The target is OhrR from Burkholderiales, a transcriptional regulator. The site addressed by this 92-residue minibinder is a largely helical surface, together with neighboring loops and strands.

Target sequence: MATSNAPPPSSLDHKLCFQLYATSLKMTQLYKPMLSALNLTYPQYLVMVVLWEQEGLGIKDLAERLQQDSGSITPLVKRLEAEGYLLRSRDPRDERNRVLTLTDSGRQLRHAIVSVDQTIVDNCAVIGKEFEAMMEGLRKLNVQLGS

Starting binder sequence: SDADNPGVIDFYLDSLFQELSFTPAGRRAIRAAYRALRAGDLARAFEIILDALFDGDKDDEDDREGIRYNRRLFRNNADYRRIFAYHLRRYA

Co-folded model of the target and the binder:
Amino acid sequence: MATSNAPPPSSLDHKLCFQLYATSLKMTQLYKPMLSALNLTYPQYLVMVVLWEQEGLGIKDLAERLQQDSGSITPLVKRLEAEGYLLRSRDPRDERNRVLTLTDSGRQLRHAIVSVDQTIVDNCAVIGKEFEAMMEGLRKLNVQLGS
Amino acid sequence: SDADNPGVIDFYLDSLFQELSFTPAGRRAIRAAYRALRAGDLARAFEIILDALFDGDKDDEDDREGIRYNRRLFRNNADYRRIFAYHLRRYA
Repeated sequence: MATSNAPPPSSLDHKLCFQLYATSLKMTQLYKPMLSALNLTYPQYLVMVVLWEQEGLGIKDLAERLQQDSGSITPLVKRLEAEGYLLRSRDPRDERNRVLTLTDSGRQLRHAIVSVDQTIVDNCAVIGKEFEAMMEGLRKLNVQLGS
Repeated sequence: SDADNPGVIDFYLDSLFQELSFTPAGRRAIRAAYRALRAGDLARAFEIILDALFDGDKDDEDDREGIRYNRRLFRNNADYRRIFAYHLRRYA
């Protein structure tokens, strides 16, 4: 692809790190009021997203999906259990570990989150057809940068 | 690592305190930890919060890992300690 006569690479507008940082802050602010109305933090929401896709995960599996240390995930899970959204059962293969399943309340919460997700999609609609390309680019970058 | 990034630490600790603040038991723990902080005992404040987060179930391997993770950061990372104190004051 032929390049344009863009500003120099040191320009703030072309600093990818800054663009990701600034956009991430704006996205978090967009989520915050909707999640707070449900008494959820953003990390708790991400835990629930994973479990809505796949129940029966252990803490280590969940941490891997979220690209976080297992130690950081455990308190989030305990709080969600205390709120009645999930259950921790002993793992039959190693009873010192737990596997995570949803309660009826946890499954019901997904219905409220659908409207949150739709609001995010609607606010991002200005991106248009570039949305999928942007998501693929972020995925590739994340893989390249590792963990 | 990601655990050494102050922005990651800030986001993580804010989330933990926010979660505790949703329940009366969590709010009581925050107030007790804040009293320890005001008395100059940040380490005691931290252990009060940690106990509230894990409810003392030390035979659970996931809980032990979570406890070790947070104690390691508290001991070894000055940004973790500073940001912990900041959020404890904010949520009290």

Every structure and binding outcome here is a computational prediction, and none comes from an assay.

In the starting design, binder helix 1 lies across target residues that include Thr41, Pro43, Pro75 and Leu76. Binder Phe54, in helix 3, also meets Pro75, while helix 4 runs along the target's Asp69 to Ser72 stretch. Binder Asp60 and Asp63 pair with a basic patch formed by target Lys78, Arg88 and Arg98. Each mutant is compared with the parent, the best design up to that point, and its swaps are kept only if it becomes the new parent.

The predicted binding call for Ser15→Arg is a large loss. Binder Ser15, in helix 1, sits against target Pro43, and with arginine there the binder cannot be placed on the target with any confidence. A long, charged side chain probably has no room in a spot that fits serine.

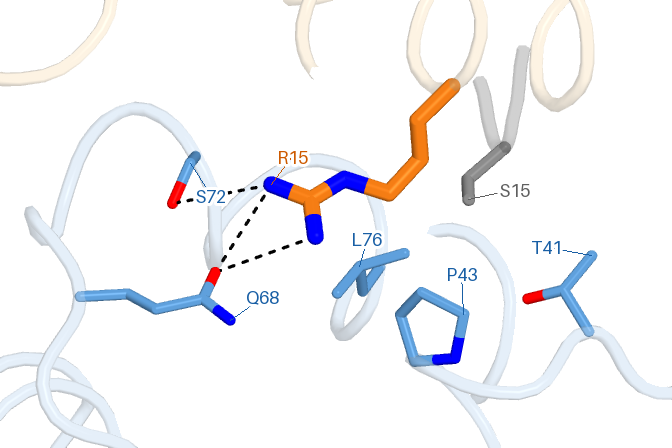
Ser15→Arg beside target Thr41, Pro43 and Leu76, with the old side chain in gray, the new one in orange and target residues in blue. The close-ups each come from a single predicted structure, whose polar contacts are dashed; a bond that most other predictions lack is treated as absent in the text.

Predicted affinity for the Arg64→Asp mutant stays about the same. Neither side chain at this helix 4 position keeps in contact with the target, which may be why even a charge reversal is tolerated. The starting design remains the parent.

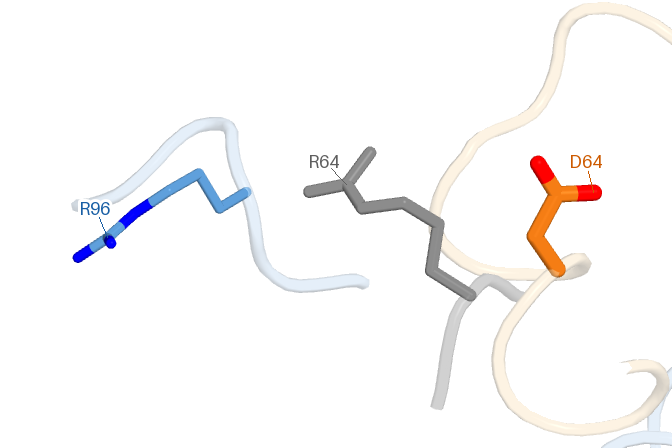
Arg64→Asp, shown with target Arg96.

Gly66→Gln yields a looser modelled binder. In the parent, this helix 4 glycine just grazes target Gly71, whereas the mutant has no reliable bound arrangement. The lack of a side chain may be what lets the helix lie close to the target backbone.

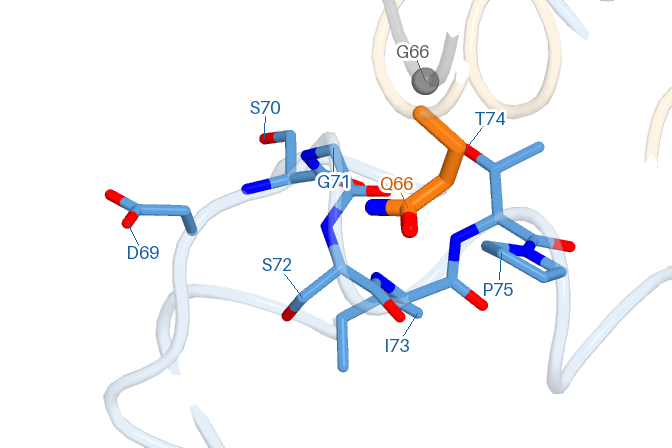
Gly66→Gln laid onto the parent's pose, with target residues Asp69 through Pro75.

Glu65→Asn is predicted to leave complex formation essentially unaffected. Binder Glu65, in helix 4, rests on target Ser70, while the shorter asparagine only brushes target Gly71. Elsewhere, binder Tyr12 gains packing and binder Asp60 loses its salt bridge to target Arg98. These shifts may offset one another or may simply matter little.

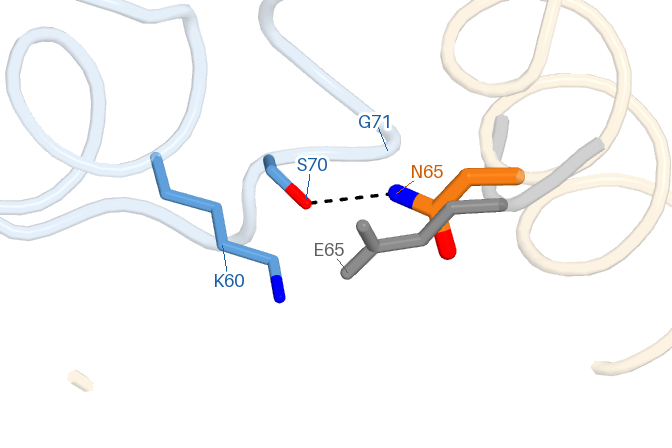
Glu65→Asn near target Lys60, Ser70 and Gly71.

With Gly7→Phe + Tyr69→Phe, binding is expected to improve. In helix 1, Phe7 reaches target Tyr21, where glycine had no lasting contact. In helix 4, binder Phe69 stays against target Asp69 and Gly71 but lacks the tyrosine's contact with Ser72. Binder Tyr12 also spreads onto target Pro43, Gln68 and Leu76, although the backbone hydrogen bond between binder Asp62 and target Thr74 is lost. Either the new aromatic contact or the less polar ring could be responsible, since the swaps arrive together. Both are carried forward in the new parent.

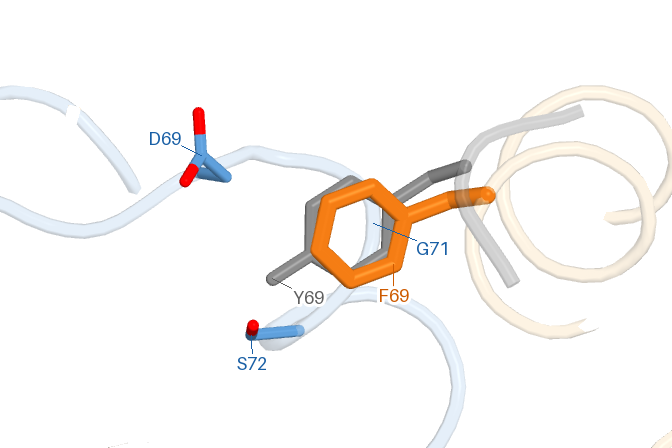
Tyr69→Phe with target Asp69, Gly71 and Ser72.

Gln18→Asn + Glu65→His weakens predicted affinity. In helix 1, Gln18 hydrogen-bonds to target Ser36 and touches Thr41, and the shorter asparagine keeps only the latter contact. Binder His65 engages target Asp69 and Ser70, with a hydrogen bond to Asp69, where glutamate only skimmed Lys60 and Ser70. The salt bridge from binder Asp63 to target Arg88 also disappears. The lost polar links may outweigh the new ones, but neither swap can be blamed alone.

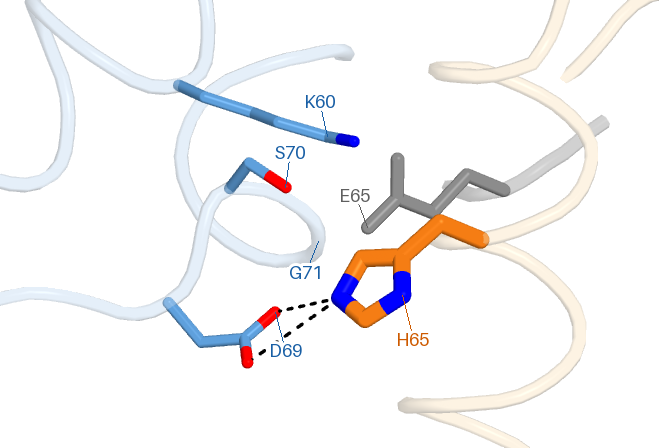
Glu65→His among target Lys60, Asp69, Ser70 and Gly71.

The computed call for Gln18→Trp + Phe69→Asn is a large loss of binding. The parent uses Gln18 to meet target Ser36 and Thr41, and Phe69 to cover target Asp69 and Gly71. The mutant gives no trustworthy complex to compare. Excess bulk at binder position 18, removal of the ring at 69, or both could account for this.

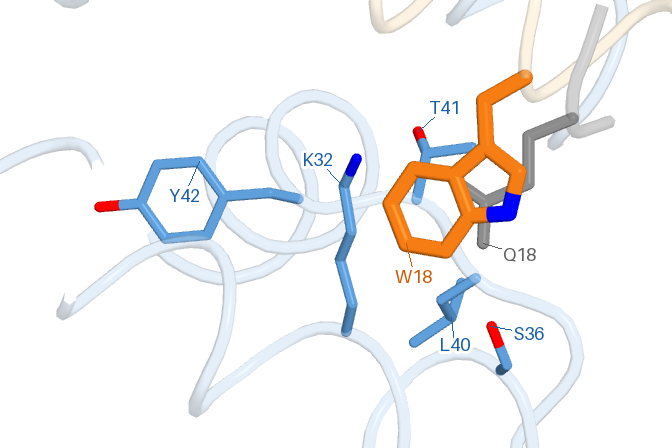
Gln18→Trp with target Lys32, Ser36, Leu40, Thr41 and Tyr42.

Predicted affinity for the Asp62→Glu mutant goes down. Binder Asp62, in helix 4, lies against target Ile59. Glutamate keeps that contact and extends to target Arg98, hydrogen-bonding to its backbone. The contacts do not explain the decline, and they show that an added hydrogen bond need not make a better design.

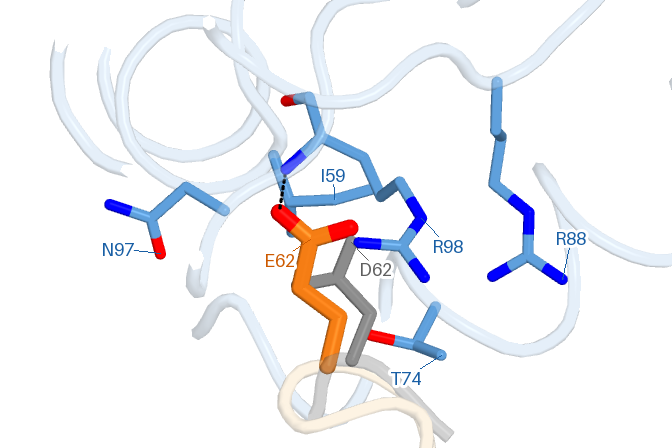
Asp62→Glu near target Ile59, Arg88 and Arg98.

Tyr12→Phe + Phe69→Met, applied to the parent, yields a binder predicted to be looser. In helix 1, Phe12 retains the tyrosine's contacts with target Pro43, Gln68, Ser72 and Leu76 and adds Ile73. Binder Met69 touches target Asp69 and Gly71, as phenylalanine did. With so little changed, the cause is unclear, and either the missing hydroxyl at 12 or the loss of a flat, rigid ring at 69 could matter.

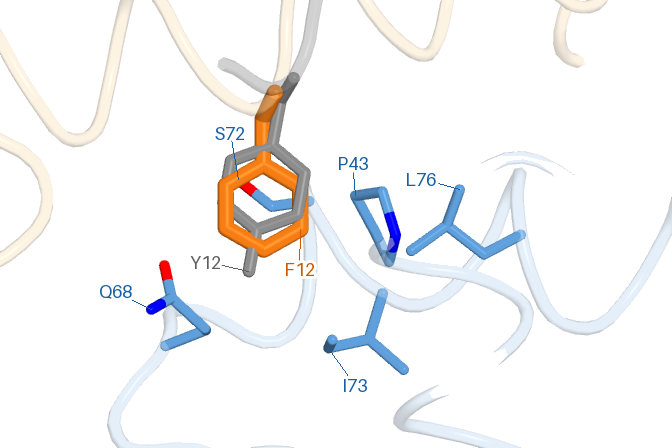
Tyr12→Phe with target Pro43, Gln68, Ser72, Ile73 and Leu76.

Tyr12→Asn is predicted to disfavor complex formation. Asparagine hydrogen-bonds to target Gln68 and Ser72 but gives up the ring's packing against Pro43, Gln68 and Leu76. Nearby, binder Asp14 loses a salt bridge to target Lys32, and binder Ser15 parts from target Thr41. The new hydrogen bonds apparently do not make up for a ring that fills this space.

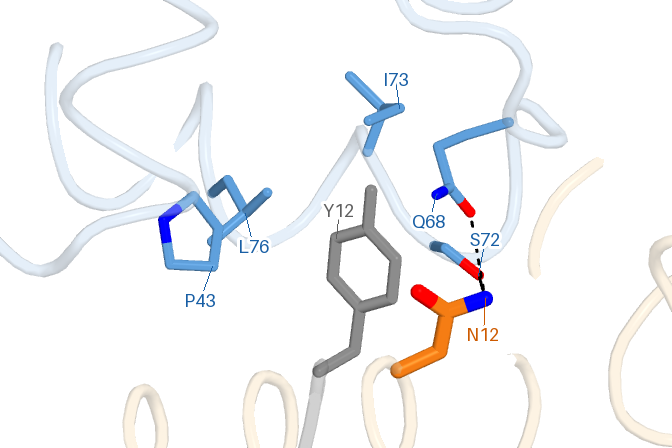
Tyr12→Asn beside target Pro43, Gln68, Ser72 and Leu76.

With Glu19→Met, binding is expected to improve greatly. Binder Glu19, in helix 1, hydrogen-bonds to target Gln44 and leans on Arg79 without forming a salt bridge. Methionine nestles among target Thr41, Gln44, Leu76 and Arg79. This spot probably suits a flexible nonpolar chain, which can contact leucine and the carbon portions of polar residues without the cost of burying a charge. Binder Asp57 also gains a salt bridge to target Lys78, while binder Tyr12 sheds some packing. This mutant becomes the parent.

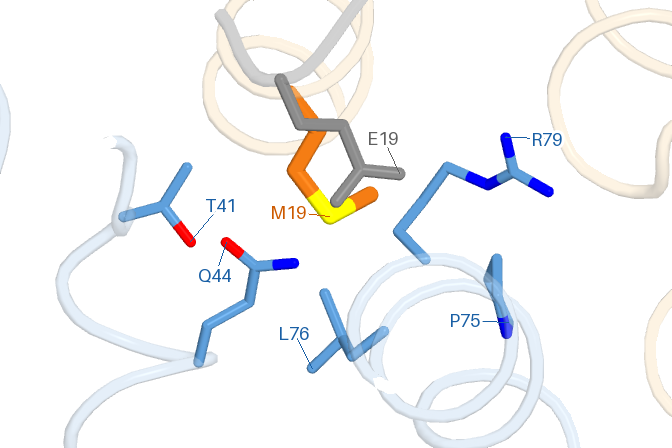
Glu19→Met among target Thr41, Gln44, Leu76 and Arg79.

Asp55→Glu weakens computed affinity. Asp55, in a binder loop, forms a salt bridge with target Arg79, whereas glutamate makes only glancing contact with target Lys78. The backbone hydrogen bond from binder Leu53 to Arg79 goes too. Since the charge is unchanged, the extra methylene probably puts the carboxylate out of position.

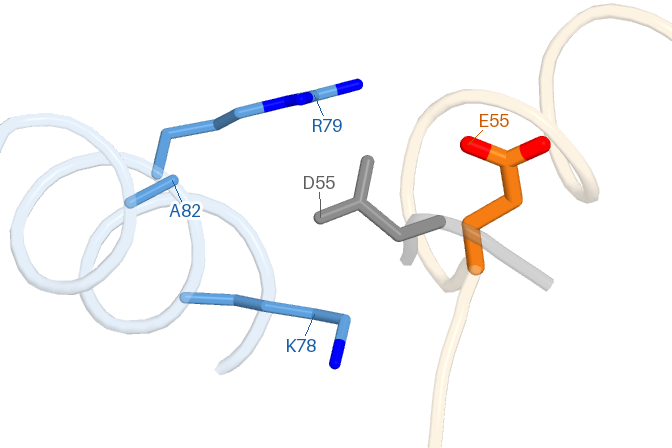
Asp55→Glu with target Lys78, Arg79 and Ala82.

The predicted binding call for Leu53→Trp + Phe69→Gln is a loss. In helix 3, Trp53 contacts target Pro75, but the backbone hydrogen bond that leucine made to target Arg79 is gone. Binder Gln69 adds hydrogen bonds to target Ser70 and Gly71 while losing touch with Ser72. Binder Met19 also separates from target Thr41 and Gln44, and binder Phe54 from target Lys78. The new contacts seem to come at the expense of established ones, though the share of each swap is unknown.

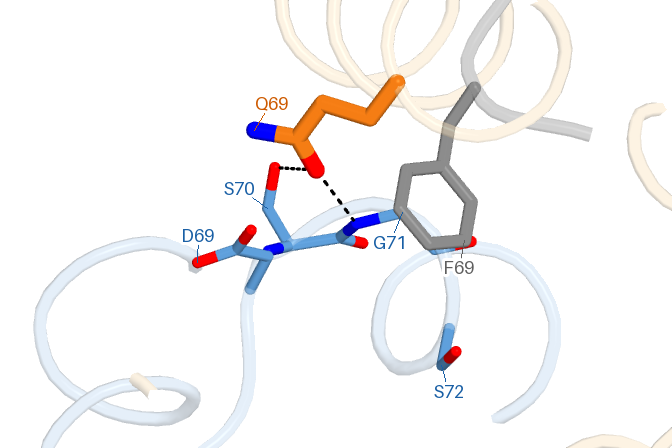
Phe69→Gln alongside target Asp69, Ser70, Gly71 and Ser72.

Predicted affinity for the Leu53→Glu mutant drops. In place of the parent's backbone hydrogen bond to target Arg79, glutamate forms a salt bridge with that arginine and touches target Pro75. However, binder Asp55 loses its own bridge to Arg79, and binder Leu16 comes off Pro75. The new acid may merely compete for partners that are already engaged.

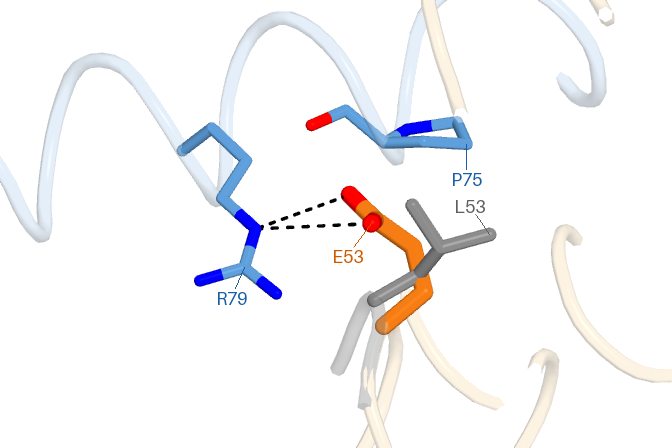
Leu53→Glu with target Pro75 and Arg79.

Leu16→Tyr yields a tighter modelled binder. Leucine at this helix 1 position contacts only target Pro75. Tyrosine keeps that contact, extends to target Leu76 and hydrogen-bonds to the backbone of Ser72, so it plausibly benefits from both a broad ring and a polar tip. Neighboring binder Tyr12 gains a hydrogen bond to target Gln68 and packing against Gln68 and Ile73, although binder Met19 loses contact with target Thr41. Tyr16 joins Phe7, Met19 and Phe69 in the parent.

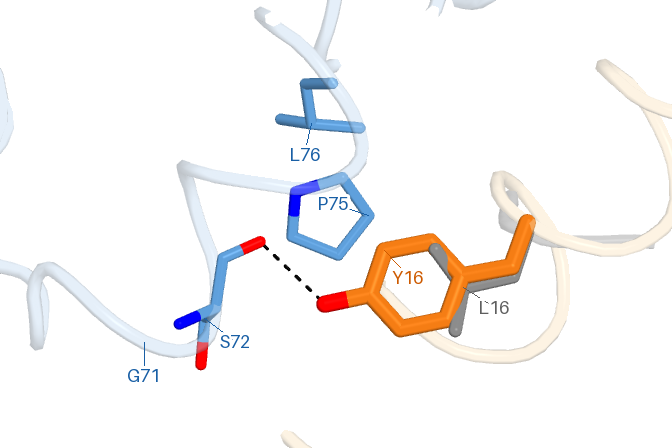
Leu16→Tyr near target Gly71, Ser72, Pro75 and Leu76.

Phe7→Thr is predicted to leave complex formation much as it is. Threonine has no persistent target contact, so the phenylalanine's packing against target Tyr21 appears dispensable in this parent. That hints that Tyr69→Phe contributed to the earlier paired gain, but it does not isolate that swap, because glycine is not restored and the background has changed. The parent keeps Phe7.

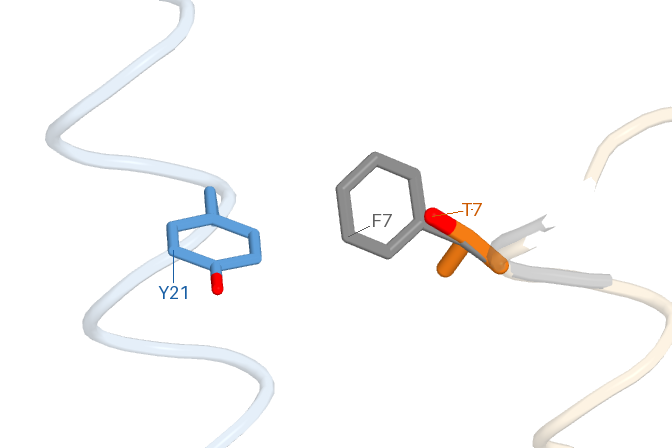
Phe7→Thr, shown with target Tyr21.

With Tyr12→His, binding is expected to be about unchanged. Histidine preserves the hydrogen bond to target Gln68 and the packing against Gln68 and Ser72, while letting go of Ile73 and Leu76. Set beside the decline with asparagine in an earlier parent, this suggests that a ring with a polar group is enough here. Tyr12 stays.

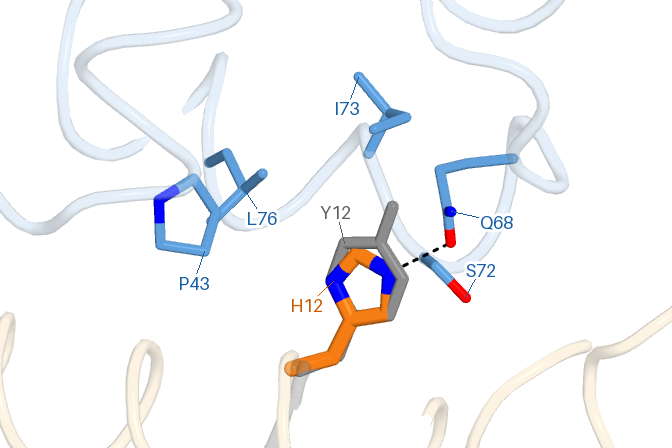
Tyr12→His among target Gln68, Ser72, Ile73 and Leu76.

Gln18→Glu leaves predicted affinity roughly as is. Glutamate has the same reach as glutamine, and it keeps both the hydrogen bond to target Ser36 and the contact with Thr41. It adds a salt bridge to target Lys32 with no clear benefit, perhaps because pairing the charges only repays the cost of drawing them out of water. The swap is not kept.

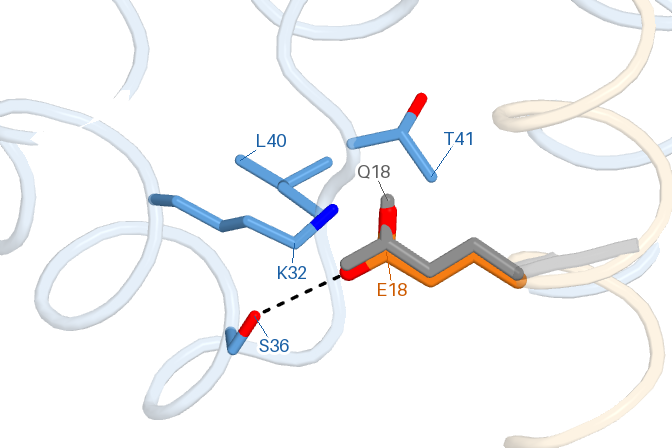
Gln18→Glu with target Lys32, Ser36, Leu40 and Thr41.

The best design overall carries Gly7→Phe + Leu16→Tyr + Glu19→Met + Tyr69→Phe. It is predicted to bind far better than the starting design, and its interface is modelled with confidence.

Final binder sequence: SDADNPFVIDFYLDSYFQMLSFTPAGRRAIRAAYRALRAGDLARAFEIILDALFDGDKDDEDDREGIRFNRRLFRNNADYRRIFAYHLRRYA

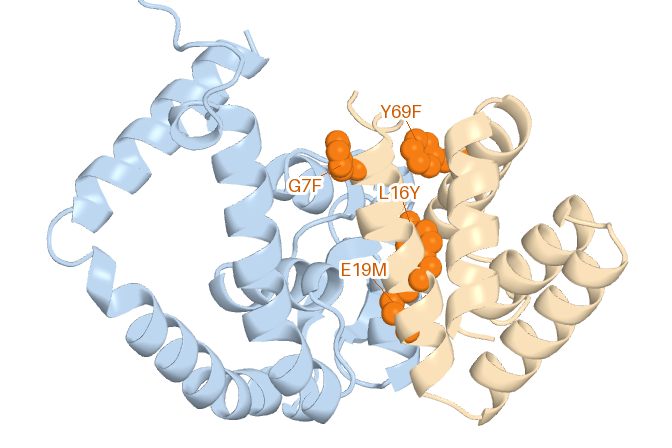
The whole final complex, with the target in pale blue, the binder in pale orange and side chains that differ from the start as orange spheres.

Against this target, the predictions favor a binder whose helix 1 fills the surface around target Thr41, Pro43, Pro75 and Leu76. The clearest preferences are for a flexible nonpolar side chain, methionine, at binder position 19, and for tyrosine at 16, where it both packs and hydrogen-bonds. Position 12 appears to want a ring with a polar group, and position 18 accepts glutamine or glutamate, both long enough to reach target Ser36. Binder Phe11, Phe22 and Phe54 supply further packing, though none is varied here. Phenylalanine is the best-supported choice at binder position 69, with the caveat that every swap there comes paired with another.

Around this core, the predictions favor keeping the binder's aspartates at 55, 57, 60 and 63 facing target Lys78, Arg79, Arg88 and Arg98. Binder positions 7, 64 and 65 tolerate the single swaps tried. The changes to avoid are large side chains in place of binder Ser15 or Gly66, a small amide at 12, lengthening Asp55 or Asp62 to glutamate, and an acid at 53 that may compete for target Arg79.